Client: The target is 2-aminomuconate deaminase: MAQDRHIITEKAPIAVGAYPHANIVGDLIFVSGIGPRHPKTNEIVGGPICDGDGNPLDYDIKAQTRQVIENIKAILEEAGSSLNNVVDCLCFLVDMERDFTGYNEIYAEYFTDIMAARTTVSVKALPTNIAVELKVIAKMTQG

My starting minibinder is: MRKFRVLSMADIILEDKDGNDRPVQLLHVRDDDGEQAHALRDEDGKLYLLRASAFKYDADKNAFKLDEDAELEELN

The predicted pose of the binder on its target:
């Protein structure tokens, strides 16, 4: 039976836009764009890409990427699934030249054995001062 | 595709061909036939189909980037 559900959990940061962390549609979980904010403090783990005046900062892309994936993990576990069920990842990078290698190192740490399809896309910016964001699609653990 | 259901979304900012920042929503959608696609919804609510041809592959990064010269098909 296909039953649509919205997933919102305190174990992941509050969504920036007016949409849920994920929608369950049929046997798939569609996760909206998730950034690197810490779910408890709402701070950007790894630091923001610029300060309040727009001056660039030396942020930690690896820390940002790790927090993004941990936030997605929490959302999937709230839905009764796991990172092992991820089948597709769409990643947004603000600074592909600076950040791809560090991002990819952390991504591989989590996803090498999962074999999800992945697309990495360059964007001009994200709504907050973050360098990386992911959207994923995962299977429910029960078919 | 006049009717679609939004499965998920992300707010992103793209640069248009004139160099202006454009806040858009990247939508993952499904139509009545079950076909899925990605679309961009601009600040005026207009929808544009996002085809694979809108991306360039960067082999050095094993990654894609949006082709700023790509012409996007407006959905009606």
């Amino acid at each position: 039976m296909a039953q649509d559900r919205h997933i919102i959990t305190e174990k992941a940061p509050i969504a920036v836009g007016a949409y849920p962390h994920a929608n369950i549609v049929g046997d798939l979980i569609f996760v909206s764009g998730i950034g690197p904010r810490h779910p408890k403090t709402n701070e950007i783990v790894g630091g923001p890409i610029c300060d309040g005046d727009g001056n660039p900062l030396d942020y930690d892309i690896k820390a940002q990427t790790r927090q993004v994936i941990e936030n997605i993990k929490a959302i999937l576990e709230e839905a009764g699934s796991s990172l092992n069920n991820v089948v597709d990842c769409l990643c947004f990078l603000v600074d592909m030249e600076r950040d791809f290698t560090g991002y990819n190192e952390i991504y591989a740490e989590y996803f090498t054995d999962i074999m999800a399809a992945r697309t990495t896309v360059s964007v001009k910016a994200l709504p907050t001062n973050i360098a990386v964001e992911l959207k994923v699609i995962a299977k429910m653990t029960q078919g | 595709m006049r009717k679609f259901r939004v499965l998920s979304m992300a707010d992103i900012i793209l640069e248009d061909k004139d160099g202006n920042d454009r806040p858009v929503q990247l939508l993952h959608v499904r139509d009545d036939d079950g076909e899925q696609a990605h679309a961009l919804r601009d600040e005026d609510g207009k929808l544009y189909l996002l085809r694979a041809s809108a991306f360039k592959y960067d082999a050095d990064k094993n990654a894609f980037k949006l082709d700023e010269d790509a012409e996007l098909e407006e959905l009606n």

Consultant: Every structure and binding effect discussed here is a computer prediction, not a measurement.

Client: For the first trial, identify the impact of the binder edits S8Q and I13Y on binding strength.

Consultant: Predicted binding strength decreases. The binder's S8 rests against target F30 and hydrogen-bonds to K135, while its I13 packs against target K124 and A125 and pairs with their backbone. Both replacements are larger and may fit poorly, but the variant cannot be placed reliably on the target. The starting design remains the template, the best design so far, on which each trial builds.

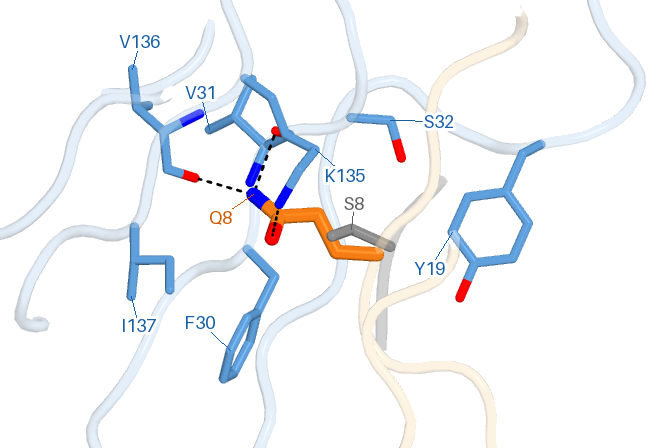
S8Q near target F30, S32 and K135, with the old side chain gray, the new one orange and target residues blue. Here and below, any dashes link polar atoms that lie close in one sampled model; the text counts only contacts that most of the models share.

Client: Is the A10E and E15Q variant predicted to improve on the template?

Consultant: No, it is a large step backward, with no dependable bound structure. The binder's small A10 sits against target F92 and K135, and its E15 forms a salt bridge with target K124. Glutamate may crowd a charge into the first site, while glutamine removes one from the second. Either could be responsible.

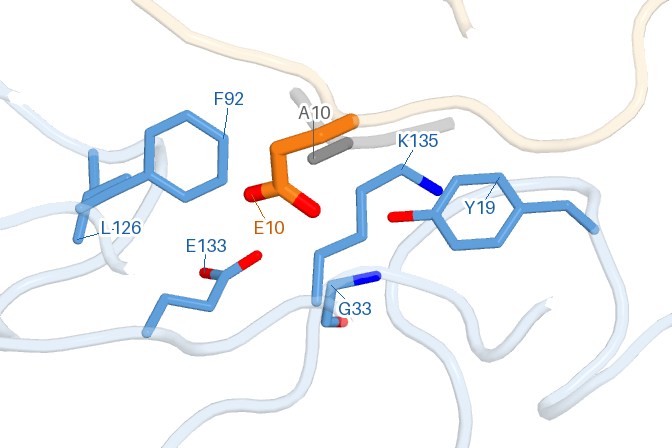
A10E beside target F92, E133 and K135.

Client: Tell me plainly whether I12V with L14Y helps or harms binding.

Consultant: It harms predicted binding badly. The binder's I12 nestles among target F92, V123 and L126, and its L14 also meets V123. Valine may underfill this hydrophobic patch and tyrosine may overfill it, though the variant's position is too uncertain to tell.

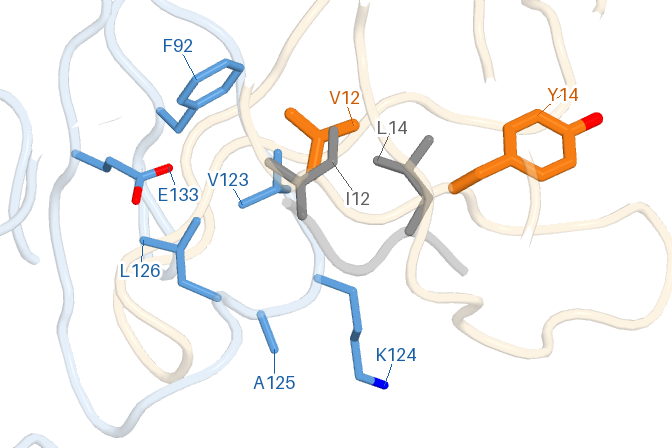
I12V and L14Y laid onto the template's pose, near target F92, V123 and L126.

Client: So if I introduce D11I and I13F, does binding go down?

Consultant: Yes, it is predicted to drop. The binder's D11 lies against target P127, close to where its I13 pairs with target K124 and A125. No trustworthy arrangement emerges for the variant. Simply adding hydrophobic bulk along this target loop does not appear to help.

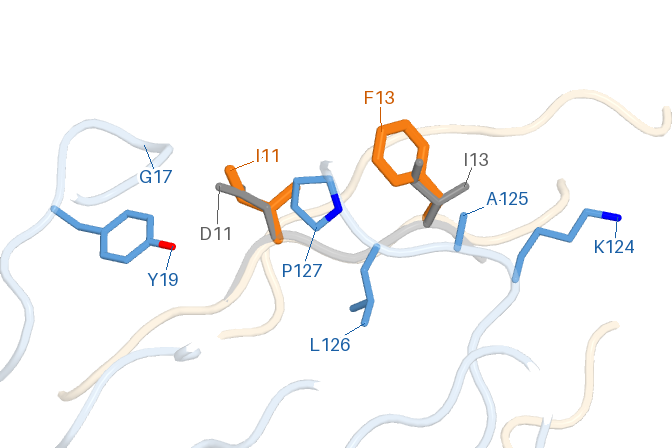
D11I and I13F alongside target K124, A125 and P127.

Client: Is the D21F and F55Y variant a stronger binder?

Consultant: No, it is predicted to be far weaker, and its binding geometry is unresolved. In the template, D21 forms a salt bridge with target K124, whereas F55 only grazes target V121. Losing the charge is a plausible cause, but the tyrosine's effect is not separated from it.

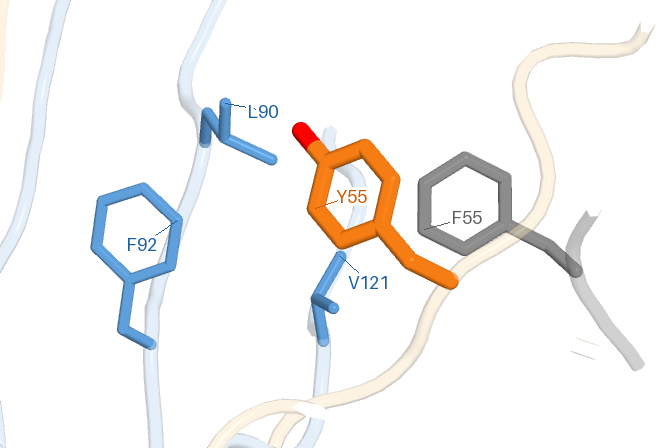
F55Y overlaid on the template's pose, with target L90, F92 and V121.

Client: Is the effect of E15H with D21T on affinity positive, negative, or null?

Consultant: Strongly negative, by prediction. The binder's E15 and D21 both form salt bridges with target K124, and neither histidine nor threonine supplies a negative charge. The new contacts are uncertain, but the result suggests that this lysine needs an acidic partner.

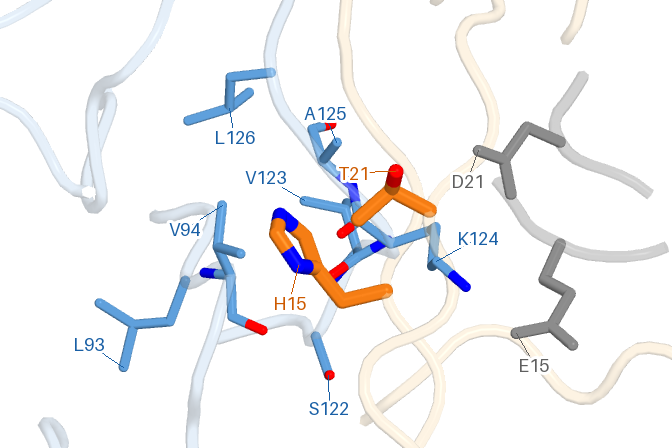
E15H and D21T superimposed on the template's pose, around target V123, K124 and A125.

Client: Identify the impact of L26P with F64V.

Consultant: Computed binding strength decreases, and no convincing complex forms. The binder's L26 touches target F92, while its F64 leans on target T119 and makes backbone hydrogen bonds with T120 and S122. Proline lacks a backbone NH and may disturb the strand, although the smaller valine could also contribute.

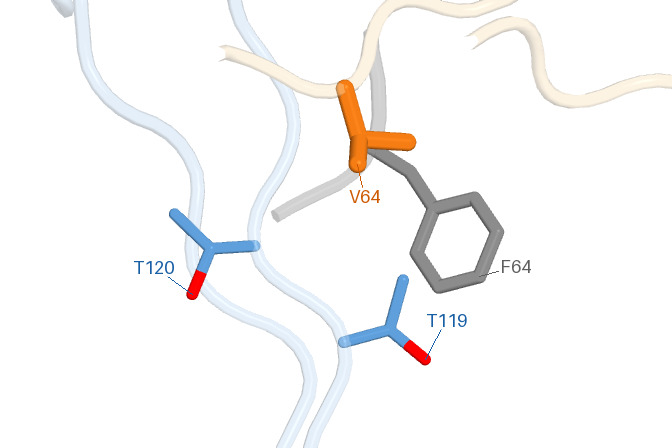
F64V next to target T119 and T120.

Client: Against this target, is I13M alone predicted to be an improvement?

Consultant: No, it is a big step backward, and the binder has no reliable placement. Its I13 pairs with the backbone of target K124 and A125, which methionine could do in principle. However, isoleucine branches at the beta carbon, which favors an extended strand, so the flexible methionine may hold that shape less well.

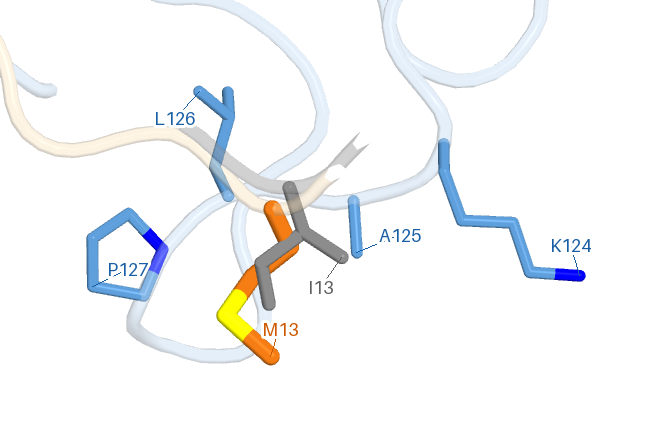
I13M beside target K124, A125, L126 and P127.

Client: Tell me plainly whether F64M helps or harms.

Consultant: Neither, really, in the prediction. The binder's F64 contacts target T119 and hydrogen-bonds to the backbone of T120 and S122, whereas M64 merely brushes target V121 and S122. The contacts do not explain why that loss costs so little. The template stays.

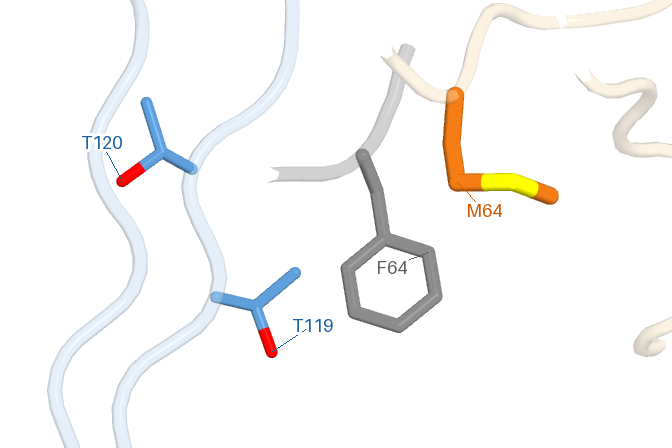
F64M near target T119 and T120.

Client: If I introduce I13V and K65Q, does binding go down?

Consultant: No, it is expected to hold steady. The binder's V13 keeps the packing and backbone bonds with target K124 and A125, which fits the branching idea, since valine is also beta-branched. Binder Q65 settles against target S122, which lysine only skims, but the pair brings no clear gain and is not kept.

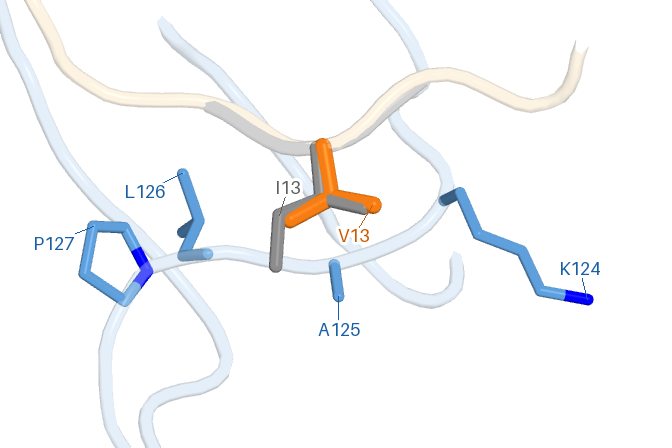
I13V alongside target K124, A125, L126 and P127.

Client: Is the L7Q and L14Q variant a stronger binder?

Consultant: No, it is modelled as much weaker, with no credible docking. The binder's L7 covers target V25 and F30 and makes a backbone hydrogen bond to N23, while its L14 meets target V123. Polar glutamines probably suit these greasy surfaces poorly, though each one's share is unknown.

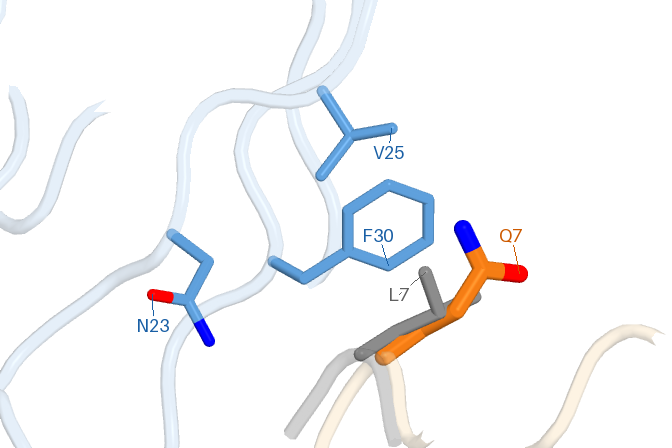
L7Q laid onto the template's pose, near target N23, V25 and F30.

Client: Is the effect of L26F on affinity positive, negative, or null?

Consultant: Positive, as predicted. The binder's L26 reaches only target F92, whereas F26 also reaches L90 and K135. The broader ring likely fills this largely hydrophobic site more fully, outweighing the packing lost between binder R5 and target D4. L26F enters the template.

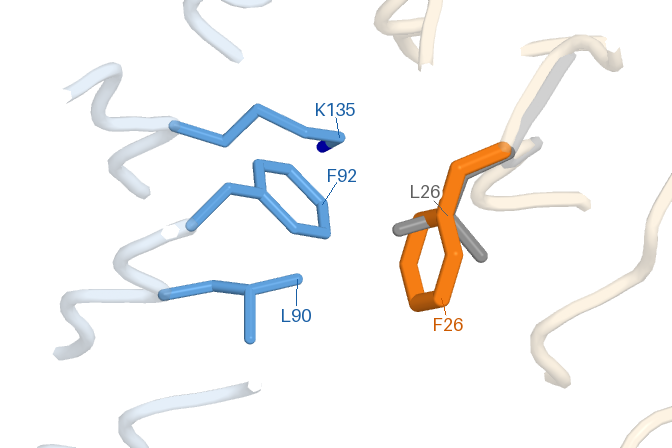
L26F with target L90, F92 and K135.

Client: Identify the impact of M9V on that template.

Consultant: Predicted binding strength is essentially unaffected. Like methionine, the binder's V9 touches target Y19 and hydrogen-bonds through its backbone to S32 and G33, so the backbone may matter more here than side-chain length. Elsewhere, binder L7 gains contact with target V25, and binder K61 loses contact with target E97. M9 stays.

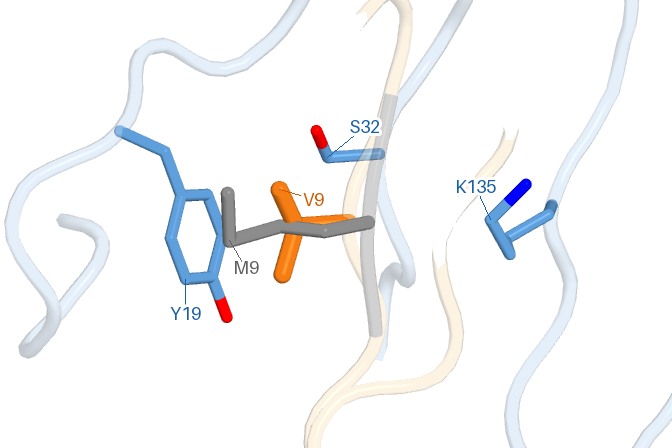
M9V near target Y19, S32 and K135.

Client: Is the L7V variant predicted to improve on the template?

Consultant: No, it is a step backward. The binder's V7 keeps the backbone bond to target N23 and the contact with F30, and binder H28 and R30 even gain contacts with target I137 and F30, respectively. None of this explains the decline; perhaps the shorter valine fits less snugly. L7 stays.

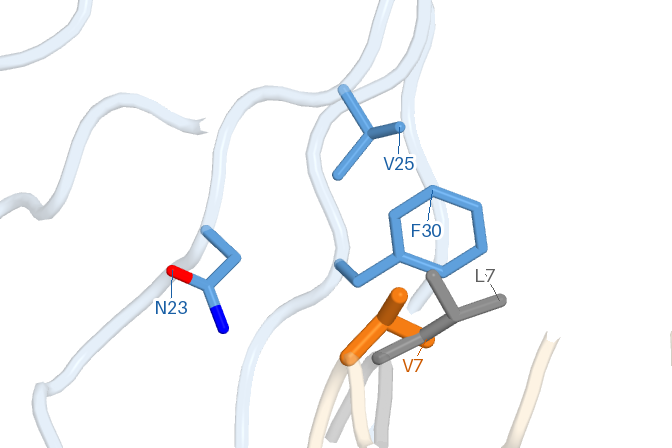
L7V beside target N23, V25 and F30.

Client: Tell me plainly whether H28T with L66I helps or harms.

Consultant: It helps predicted binding. The binder's T28 keeps histidine's contact with target F30 and adds a hydrogen bond to K135. Its I66 packs against target V121, where leucine has no steady contact. Both new residues are beta-branched, which may suit their strands, but neither earns the credit alone.

Elsewhere, binder L7 and Q36 gain contacts with target V25 and F30, and binder G19 gains a backbone bond to target K124. In exchange, binder A10 and K61 lose their packing with target K135 and E97, and binder E15 loses its salt bridge. Both edits carry forward.

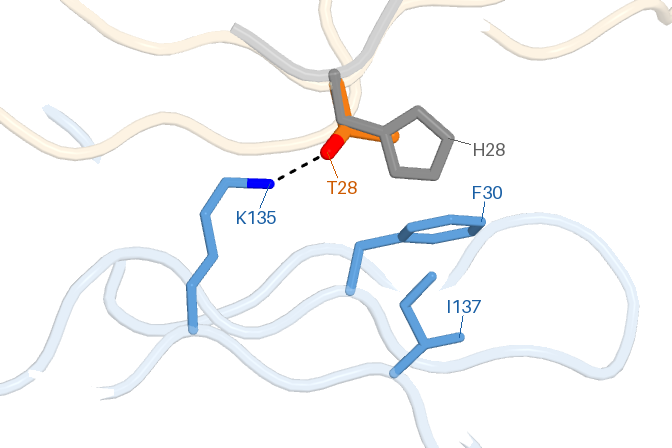
H28T among target F30, K135 and I137.

Client: So if I now introduce I13V by itself, does binding go down?

Consultant: No, computed binding holds steady. The binder's V13 preserves the backbone pairing with target K124 and A125 and the packing against A125. Isoleucine's extra carbon seems dispensable as long as the branch remains. The template keeps I13.

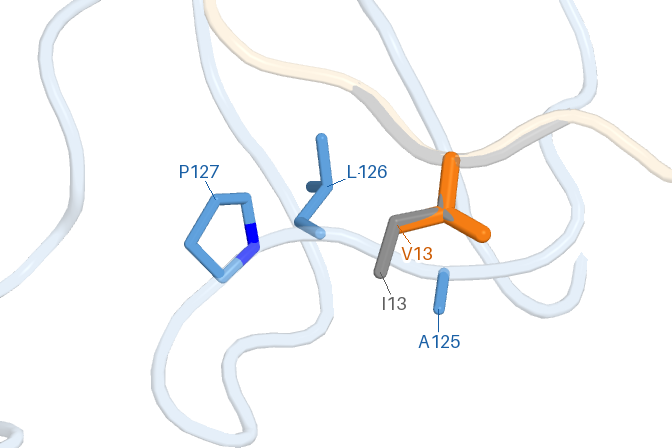
I13V near target A125, L126 and P127.

Client: Is the L14E and D21T variant a stronger binder?

Consultant: No, it is predicted to be weaker. The binder's E14 gives up leucine's packing against target V123 for glancing contacts, and its T21 touches target K124 without a salt bridge. Binder E15 regains its bridge to that lysine, but G19 loses its bond there, and binder F26 and F64 lose contact with target K135 and T119, respectively. Poorer hydrophobic fit and the lost aspartate may both matter. Neither edit is kept.

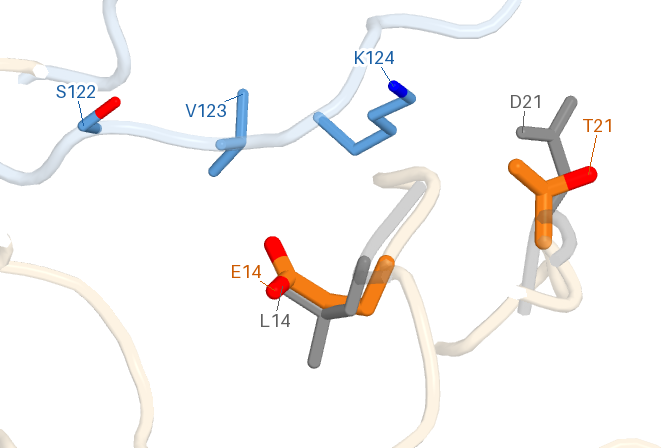
L14E and D21T around target S122, V123 and K124.

Client: On the current template, is the effect of F64M positive, negative, or null?

Consultant: About null, by prediction. The binder's M64 retains the backbone bond with target S122 but loses the one with T120 and the packing against T119. Binder K61 also parts from target M96. The position again seems to tolerate losing its ring, though the template keeps F64.

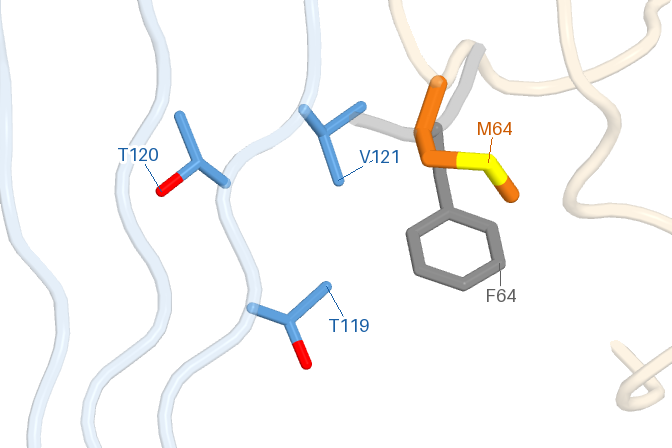
F64M beside target T119, T120 and V121.

Client: Identify the impact of K61Y with F64Y.

Consultant: Predicted binding strength increases. From a binder loop, K61 touches only target M96, whereas Y61 spreads across M96, E97 and F100 on a target helix. Binder Y64 keeps phenylalanine's contacts. At target K124, binder E15 regains its salt bridge, while G19 loses its hydrogen bond and D21 its packing. The wider aromatic contact at position 61 is a plausible cause, but no variant isolates it. Both edits join the template.

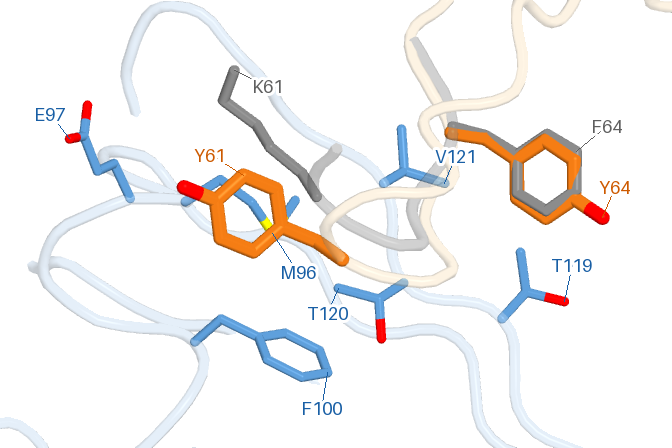
K61Y and F64Y with target M96, E97, F100, T119 and T120.

Client: Which design is best overall?

Consultant: The one carrying L26F, H28T, K61Y, F64Y and L66I. It is predicted to bind far better than the starting design, and its interface is modelled with confidence.

Its sequence is: MRKFRVLSMADIILEDKDGNDRPVQFLTVRDDDGEQAHALRDEDGKLYLLRASAFKYDADYNAYKIDEDAELEELN

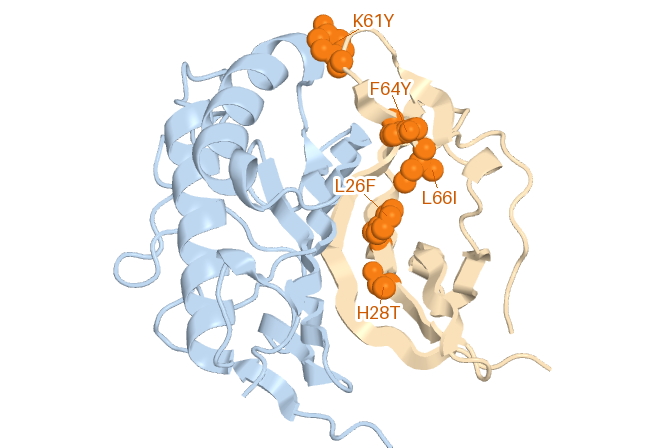
The whole final complex, with the target pale blue, the binder pale orange and side chains that differ from the start as orange spheres.

Client: What does this target want from a binder?

Consultant: The predictions favor an extended binder strand whose backbone hydrogen-bonds to target N23, S32, G33, K124 and A125. Along it, they favor leucine at 7 for target V25 and F30, and beta-branched isoleucine or valine at 13, while position 9 accepts methionine or valine. The small S8 and A10 and the hydrophobic I12 and L14 also look worth keeping, as do the acidic E15 and D21 facing target K124, though that evidence comes from paired edits.

Beyond that strand, they favor phenylalanine at binder position 26, against target L90 and F92. As pairs, they favor threonine at 28 with isoleucine at 66, reaching target K135 and V121, and tyrosines at 61 and 64, meeting the target's M96 helix and T120 strand.

They argue against shortening L7, putting methionine or an aromatic ring at 13, making the hydrophobic contacts polar, removing the acids around target K124 and, more tentatively, placing proline at 26. Extra bulk seems to pay where there is target surface left to cover, while no edit tried along the binder's first strand improves predicted binding.